The starting design is a 64-residue helical minibinder against a bacterial DUF1330 domain-containing protein. Every structure and binding outcome described here is computed rather than measured.

Target: MAAYALAHMHSVDFGPQIIEYLERIDATLDDFGGRFIVHGNPIELIEGSWDGNLIIIEFPDLERARAWYDSPQYQEILPLRTENSVSDTLLVGGMPDGYRGADSLKH

Starting design: QSASEVNSRAYQLLLAFLRMGFKKEARKFAKAVKKSGKDLKKPQKVIVKFAKEYEKLKKKKLAQ

Predicted starting complex, target first:
């Protein structure tokens, strides 16, 4: 089942470290099958409130998403983001193929 | 318009430059945003200027 790393980037300090992070992150993903599916794309706010930007990276499964986050490669660059932004990040597993919303209701 | 919204738009444009491979322009933009401070008007002017530059570069690249 696909899995996801999400970041809600509330704000960014525009210095050389955040640029370095953005230049190096792709190389940290390659061995784990990660790919950007949302990378600061414009948000159309429909209801509620939102500040900042959304980042979503898709992985083949949650095990590879965890392995990426914990990898020496990613951990080396992680402070470049965390020390230069206000962000919330998470990992979450997806649903299996064929899952439908009504399946959660149980018979 | 808030300072948070201006910061968010700047980050979107920075990512757009990098996505297209415009690394030198991305660095120039980031420096300009940082130098413009945290008020609303100066960073907004920087964003408008570089958004125009981005569109020119994108159009040129896609025409190749």
């Amino acid at each position: 089942m696909a899995a996801y790393a999400l970041a809600h980037m509330h704000s960014v300090d525009f210095g050389p470290q955040i640029i370095e992070y953005l230049e190096r992150i792709d190389a940290t993903l390659d061995d784990f099958g990660g790919r950007f599916i949302v990378h600061g794309n414009p948000i159309e706010l429909i209801e509620g409130s939102w500040d900042g930007n959304l980042i979503i990276i898709e992985f083949p499964d949650l095990e590879r998403a965890r392995a990426w986050y914990d990898s020496p490669q990613y951990q080396e660059i992680l402070p470049l983001r965390t020390e230069n932004s206000v962000s919330d990040t998470l990992l979450v597993g997806g649903m299996p193929d064929g899952y439908r919303g009504a399946d959660s209701l149980k018979h | 318009q808030s300072a948070s919204e201006v910061n968010s738009r700047a980050y979107q444009l920075l990512l757009a430059f990098l996505r297209m491979g415009f690394k030198k322009e991305a660095r120039k933009f980031a420096k300009a945003v940082k130098k413009s401070g945290k008020d609303l008007k100066k960073p907004q002017k920087v964003i408008v200027k570089f958004a125009k530059e981005y569109e020119k570069l994108k159009k040129k690249k896609l025409a190749q």

On the binder's first helix, N7 and S8 hydrogen-bond to the backbone of target V12 and G52, while Y11, L14, L15 and L18 cover a largely nonpolar surface including target M9, F14, I19 and L22. The second helix sets A30 and V33 against target F14, and its R27 and K34 form salt bridges with target E23 and D13, respectively. This is the initial working design, the best so far, from which a candidate is made and against which it is judged.

## Candidate 1

Does N7→K/A10→R/L14→R/R27→L compromise recognition of the target?

Result: Yes, predicted recognition suffers badly. No reliable pose emerges. Placing charges at nonpolar contacts and removing a partner for target E23 could both contribute.

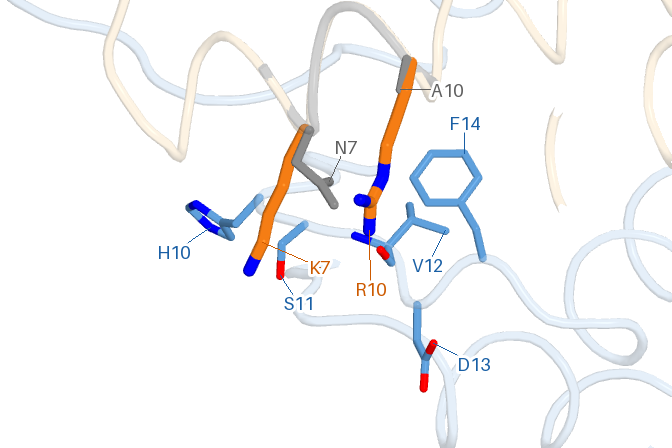
N7→K/A10→R overlaid on the earlier pose near target S11, V12 and F14, with old side chains gray, new ones orange and target residues blue. Here and below, any dashes link polar atoms that lie close in one sampled model; the text goes by what most predictions agree on, which may be fewer bonds.

## Candidate 2

Does K23→R leave binding intact?

Result: Yes, predicted binding is essentially untouched. Arginine forms a salt bridge with target E23 where lysine has no stable contact, but brings no clear gain and is not kept.

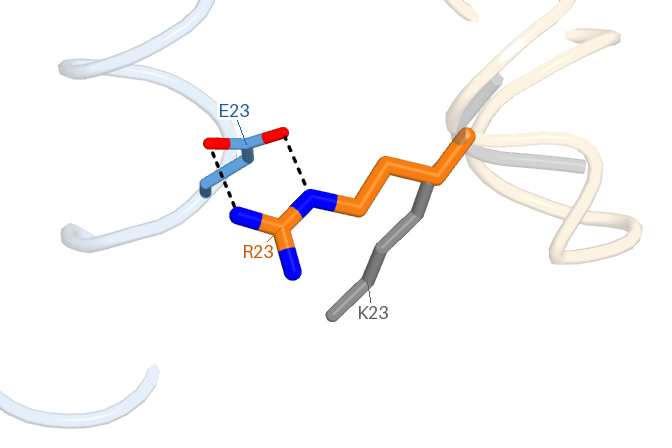
K23→R beside target E23.

## Candidate 3

Is S8→Q/L14→M/R19→T/A30→W a help, a hindrance or neither?

Result: A major hindrance to predicted binding. The binder cannot be placed reliably. Crowding is plausible, since small S8 lies against target G52 and small A30 against target F14 and I19.

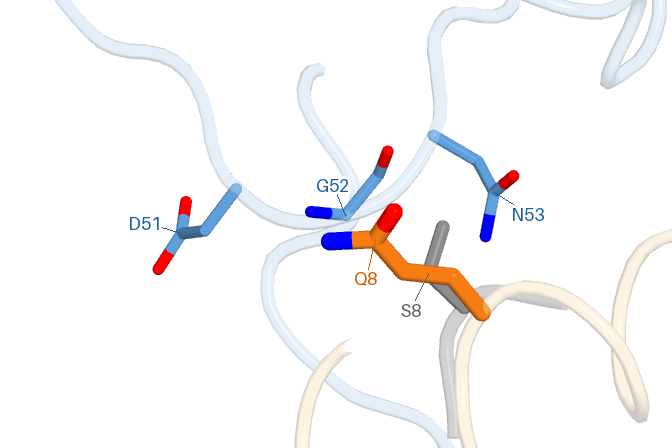
S8→Q near target D51, G52 and N53.

## Candidate 4

Is A30→W alone likely to harm binding?

Result: Yes, severe harm is predicted. Again there is no dependable pose. Tryptophan probably cannot fit alanine's space beside target F14 and I19, which could suffice to explain candidate 3.

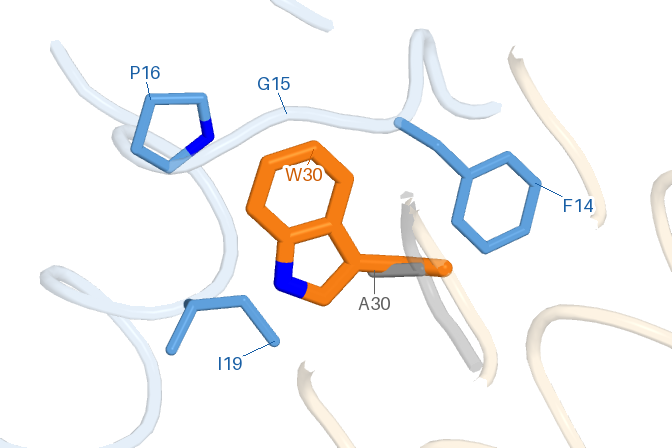
A30→W near target F14, G15, P16 and I19.

## Candidate 5

Good or bad for binding: N7→Q/R19→E/F22→L/L40→V?

Result: Neither, by prediction, so the working design stands. Q7 retains an amide and the hydrogen bond to target V12. E19 loses the bond to target H39, but binder Y11 gains one, perhaps compensating. Binder positions 22 and 40 make no lasting contact either way.

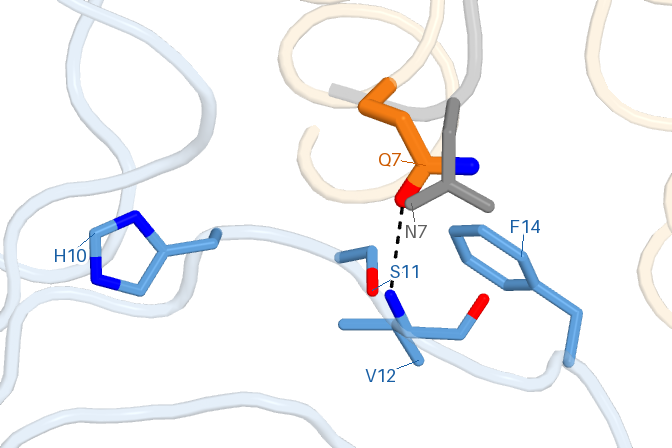
N7→Q near target S11 and V12.

## Candidate 6

Is S4→T/N7→Y/R19→T an upgrade over the working design?

Result: No, it is a steep predicted downgrade. The pose is uncertain. Replacing N7 and R19 may sacrifice their hydrogen bonds to the backbone of target V12 and H39.

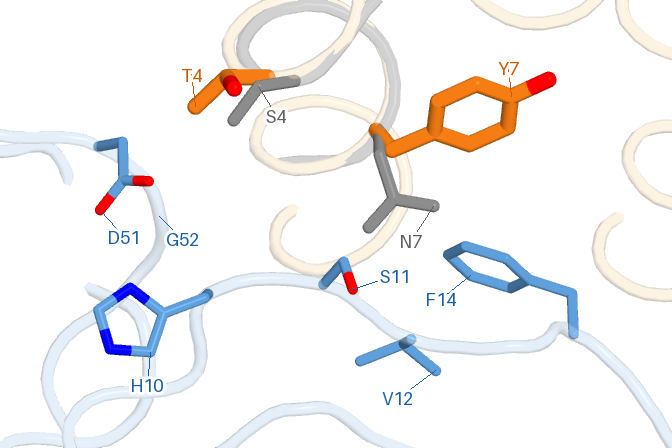
S4→T/N7→Y overlaid on the earlier pose near target S11, V12 and D51.

## Candidate 7

Does A30→I compromise recognition?

Result: Yes, modelled recognition worsens. Isoleucine still touches target F14 and I19 and adds target G15, but its branched bulk probably crowds this close approach. More contact need not mean a better fit.

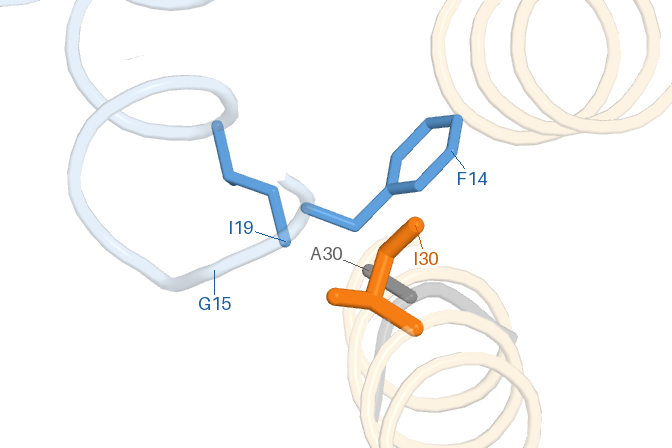
A30→I beside target F14, G15 and I19.

## Candidate 8

Does Q12→M/R27→P/V33→A leave binding intact?

Result: No, it impairs predicted binding. M12 trades a hydrogen bond with target N53 for contact with target P42. P27 loses the salt bridge to target E23 and may disturb its helix, while A33 still meets target F14.

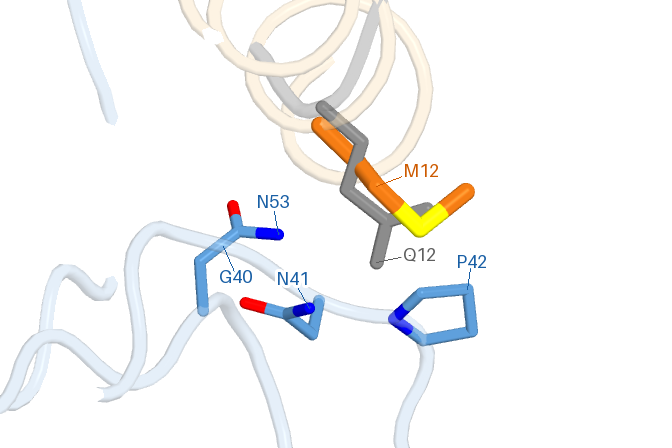
Q12→M near target P42 and N53.

## Candidate 9

What is the verdict on Y11→F: help, hindrance or neither?

Result: A help to predicted binding, and it enters the working design. The ring keeps its contacts with target M9, V12, F14 and N53. This mostly nonpolar pocket probably prefers a ring without a hydroxyl, which is costly to bury. The gain comes even though binder Q12 loses contact with target N53.

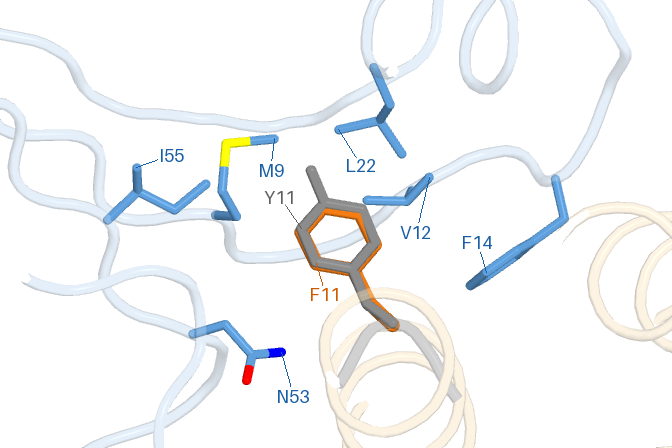
Y11→F among target M9, V12, F14, L22, N53 and I55.

## Candidate 10

Is A10→R/R19→M/R27→K likely to be harmful?

Result: Yes, it is expected to be very harmful. R10 still touches target F14, but M19 loses hydrogen bonds to target H39 and G40, and K27 touches target I19 instead of pairing with target E23. The binder shifts, breaking the bonds from its N7 and S8 to the target backbone.

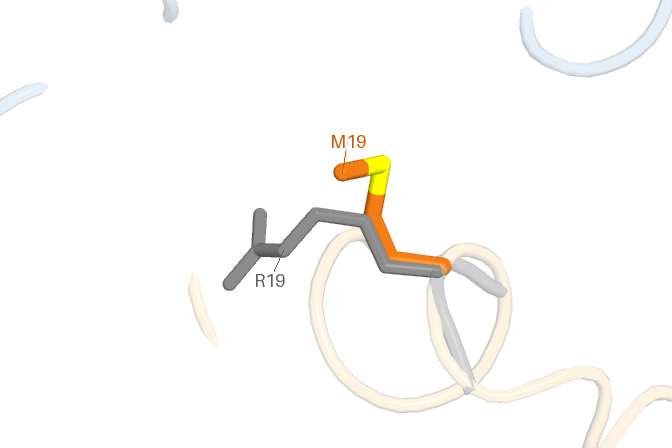
R19→M, with the old binder overlaid on the new pose and no target residue close enough to draw.

## Candidate 11

Good or bad for binding: S8→A/A10→G/L15→V/V33→M?

Result: Good, by prediction, and all four substitutions carry forward. A8 gives up a hydrogen bond to target G52 but stays against it, keeping its backbone bond to target N53. G10 only grazes target F14, while M33 maintains contact there. V15 keeps target H39 but, in this model, leaves target L22, which binder F11 now reaches in place of target F14. Smaller side chains may let the first helix settle better, though no substitution is tested alone.

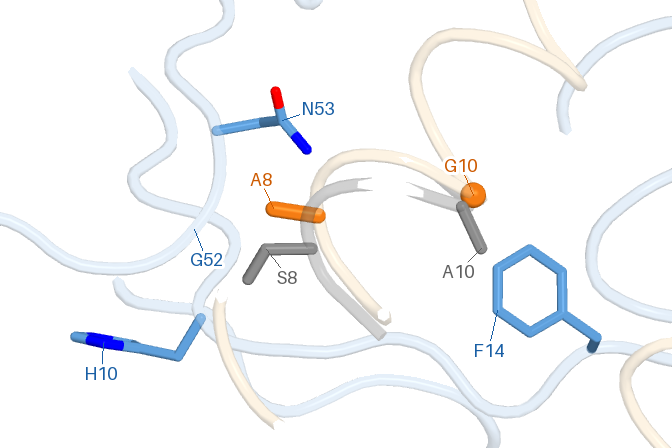
S8→A/A10→G near target F14, G52 and N53.

## Candidate 12

Is K23→R/S36→A/I47→L an upgrade?

Result: Yes, it is a predicted upgrade and becomes the working design. K23 by now pairs with target E23, and R23 does likewise. Binder positions 36 and 47 have no stable target contact before or after, so the contacts do not explain the gain.

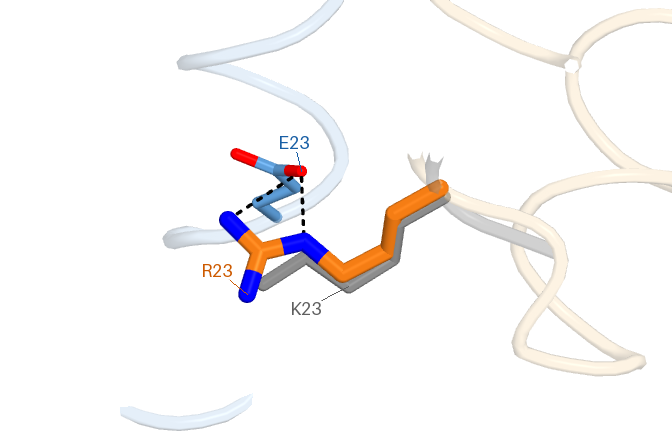
K23→R next to target E23.

## Candidate 13

Does N7→I/V15→L/R19→Y compromise recognition?

Result: Yes, predicted recognition falls sharply. I7 touches target F14, but its side chain cannot hydrogen-bond to target V12, a plausible cost. Both V15 and L15 reach target L22 and H39 here, and Y19 loses only a marginal contact.

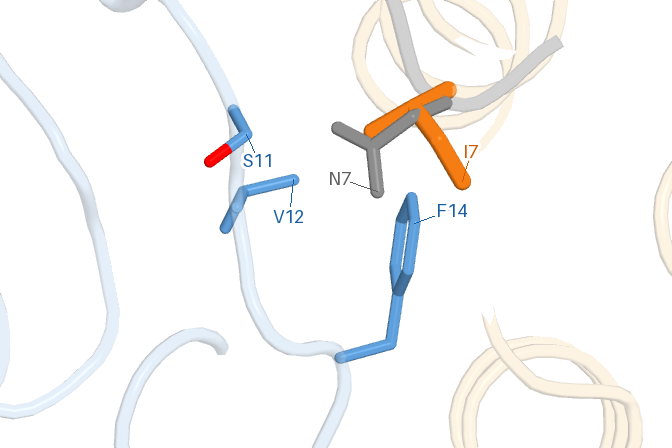
N7→I near target S11, V12 and F14.

## Candidate 14

Does A30→S leave binding intact?

Result: Yes, modelled binding is about the same, and alanine stays. Serine seems small enough to fit, keeping contact with target I19 and bonding to the backbone of target G15. Binder K34 loses its salt bridge with target D13, possibly offsetting that gain.

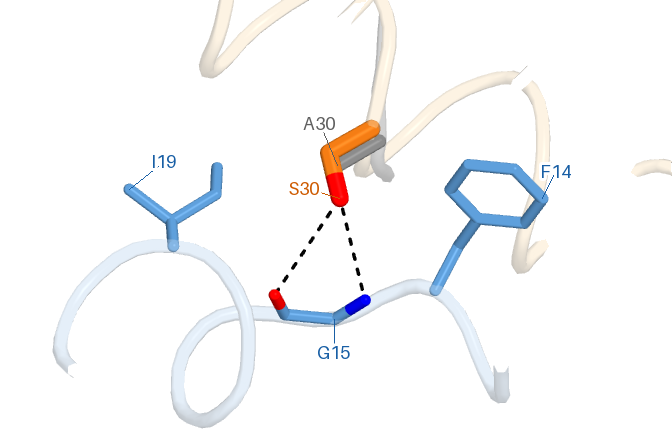
A30→S beside target F14, G15 and I19.

## Candidate 15

Help, hindrance or neither: A8→F/R19→M/R23→I/K34→R?

Result: A large predicted hindrance. No trustworthy pose is found. Phenylalanine may be too bulky against target G52, and isoleucine cannot pair with target E23. Whether R34 preserves the bridge to target D13 is unknown.

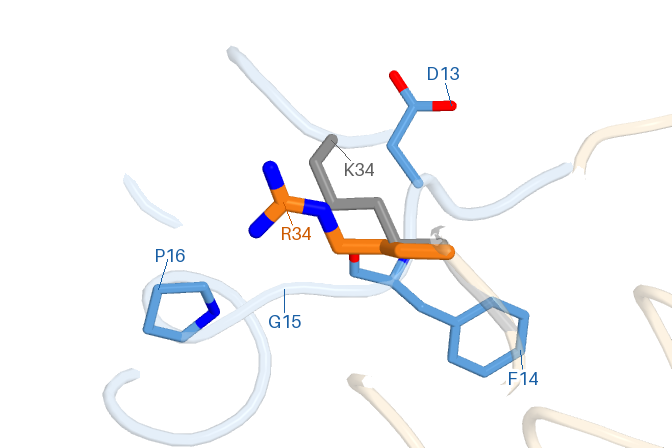
K34→R near target D13 and F14.

## Candidate 16

Is V15→F/R27→Q/A30→G likely to harm binding?

Result: Yes, predicted binding is far worse. F15 adds contacts with target G40 and I55, but Q27 loses the salt bridge to target E23 and G30 scarcely reaches target I19. Those losses, or crowding by the ring, may be responsible.

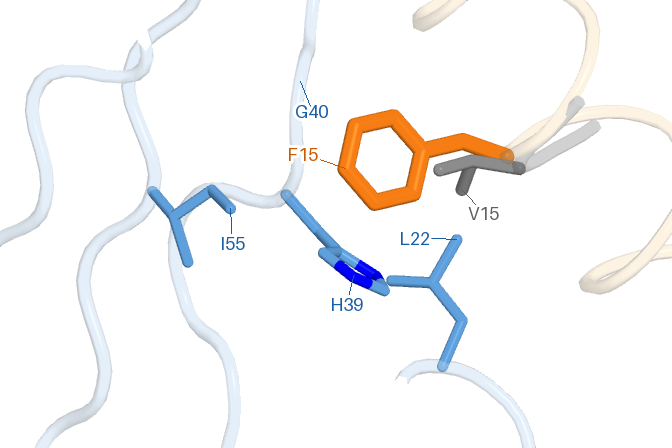
V15→F among target L22, H39, G40 and I55.

## Candidate 17

Good or bad for binding: S4→T/G10→L/R19→K?

Result: Very bad, by prediction. T4 bonds to the backbone of target W50, but the binder shifts, and its N7 loses target S11 and V12. L10 makes no stable contact, and K19 only brushes target D26. Leucine's bulk near target F14 may force the move.

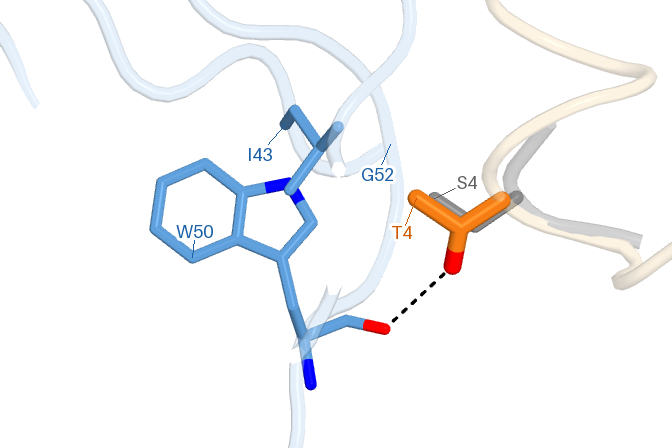
S4→T near target I43, W50 and G52, with the old binder overlaid on the new pose.

## Candidate 18

Is S4→K an upgrade?

Result: No, it is a predicted sideways move and is not kept. Lysine turns a glancing contact with target D51 into a salt bridge, perhaps worth little at the interface edge, where water competes.

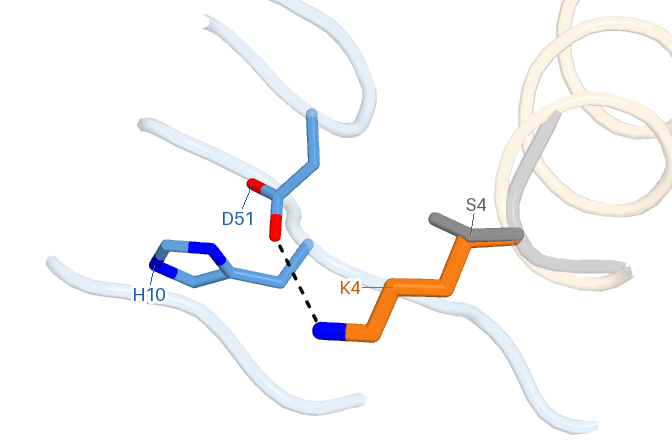
S4→K near target H10 and D51.

## What the predictions favor

The best design is candidate 12, carrying S8→A/A10→G/Y11→F/L15→V/K23→R/V33→M/S36→A/I47→L. It is predicted to bind far better than the start, with a confidently modelled interface.

Final design: QSASEVNARGFQLLVAFLRMGFRKEARKFAKAMKKAGKDLKKPQKVLVKFAKEYEKLKKKKLAQ

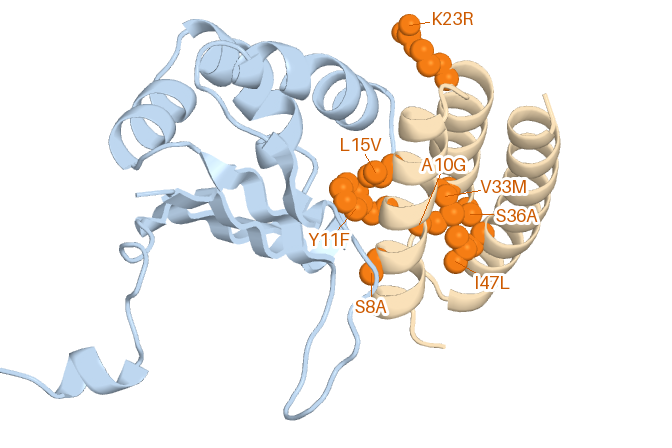
The final complex, with the target pale blue, the binder pale orange and side chains that differ from the start as orange spheres.

The predictions favor a nonpolar center: binder F11 against target M9, V12, L22 and I55, supported by binder L14, V15, L18 and M33 across target F14, I19, L22 and H39. Around it, they favor amides at binder positions 7 and 12 to hydrogen-bond with target V12 and N53, and positive side chains at 23, 27 and 34 facing target E23 and D13.

They also favor alanine or serine at binder position 30, where isoleucine and especially tryptophan do worse. Bulk at binder positions 8 and 10, loss of the amide at 7 and loss of arginine at 27 look best avoided too, although that evidence comes only from combined substitutions. An extra salt bridge at the edge brings no clear predicted benefit by itself.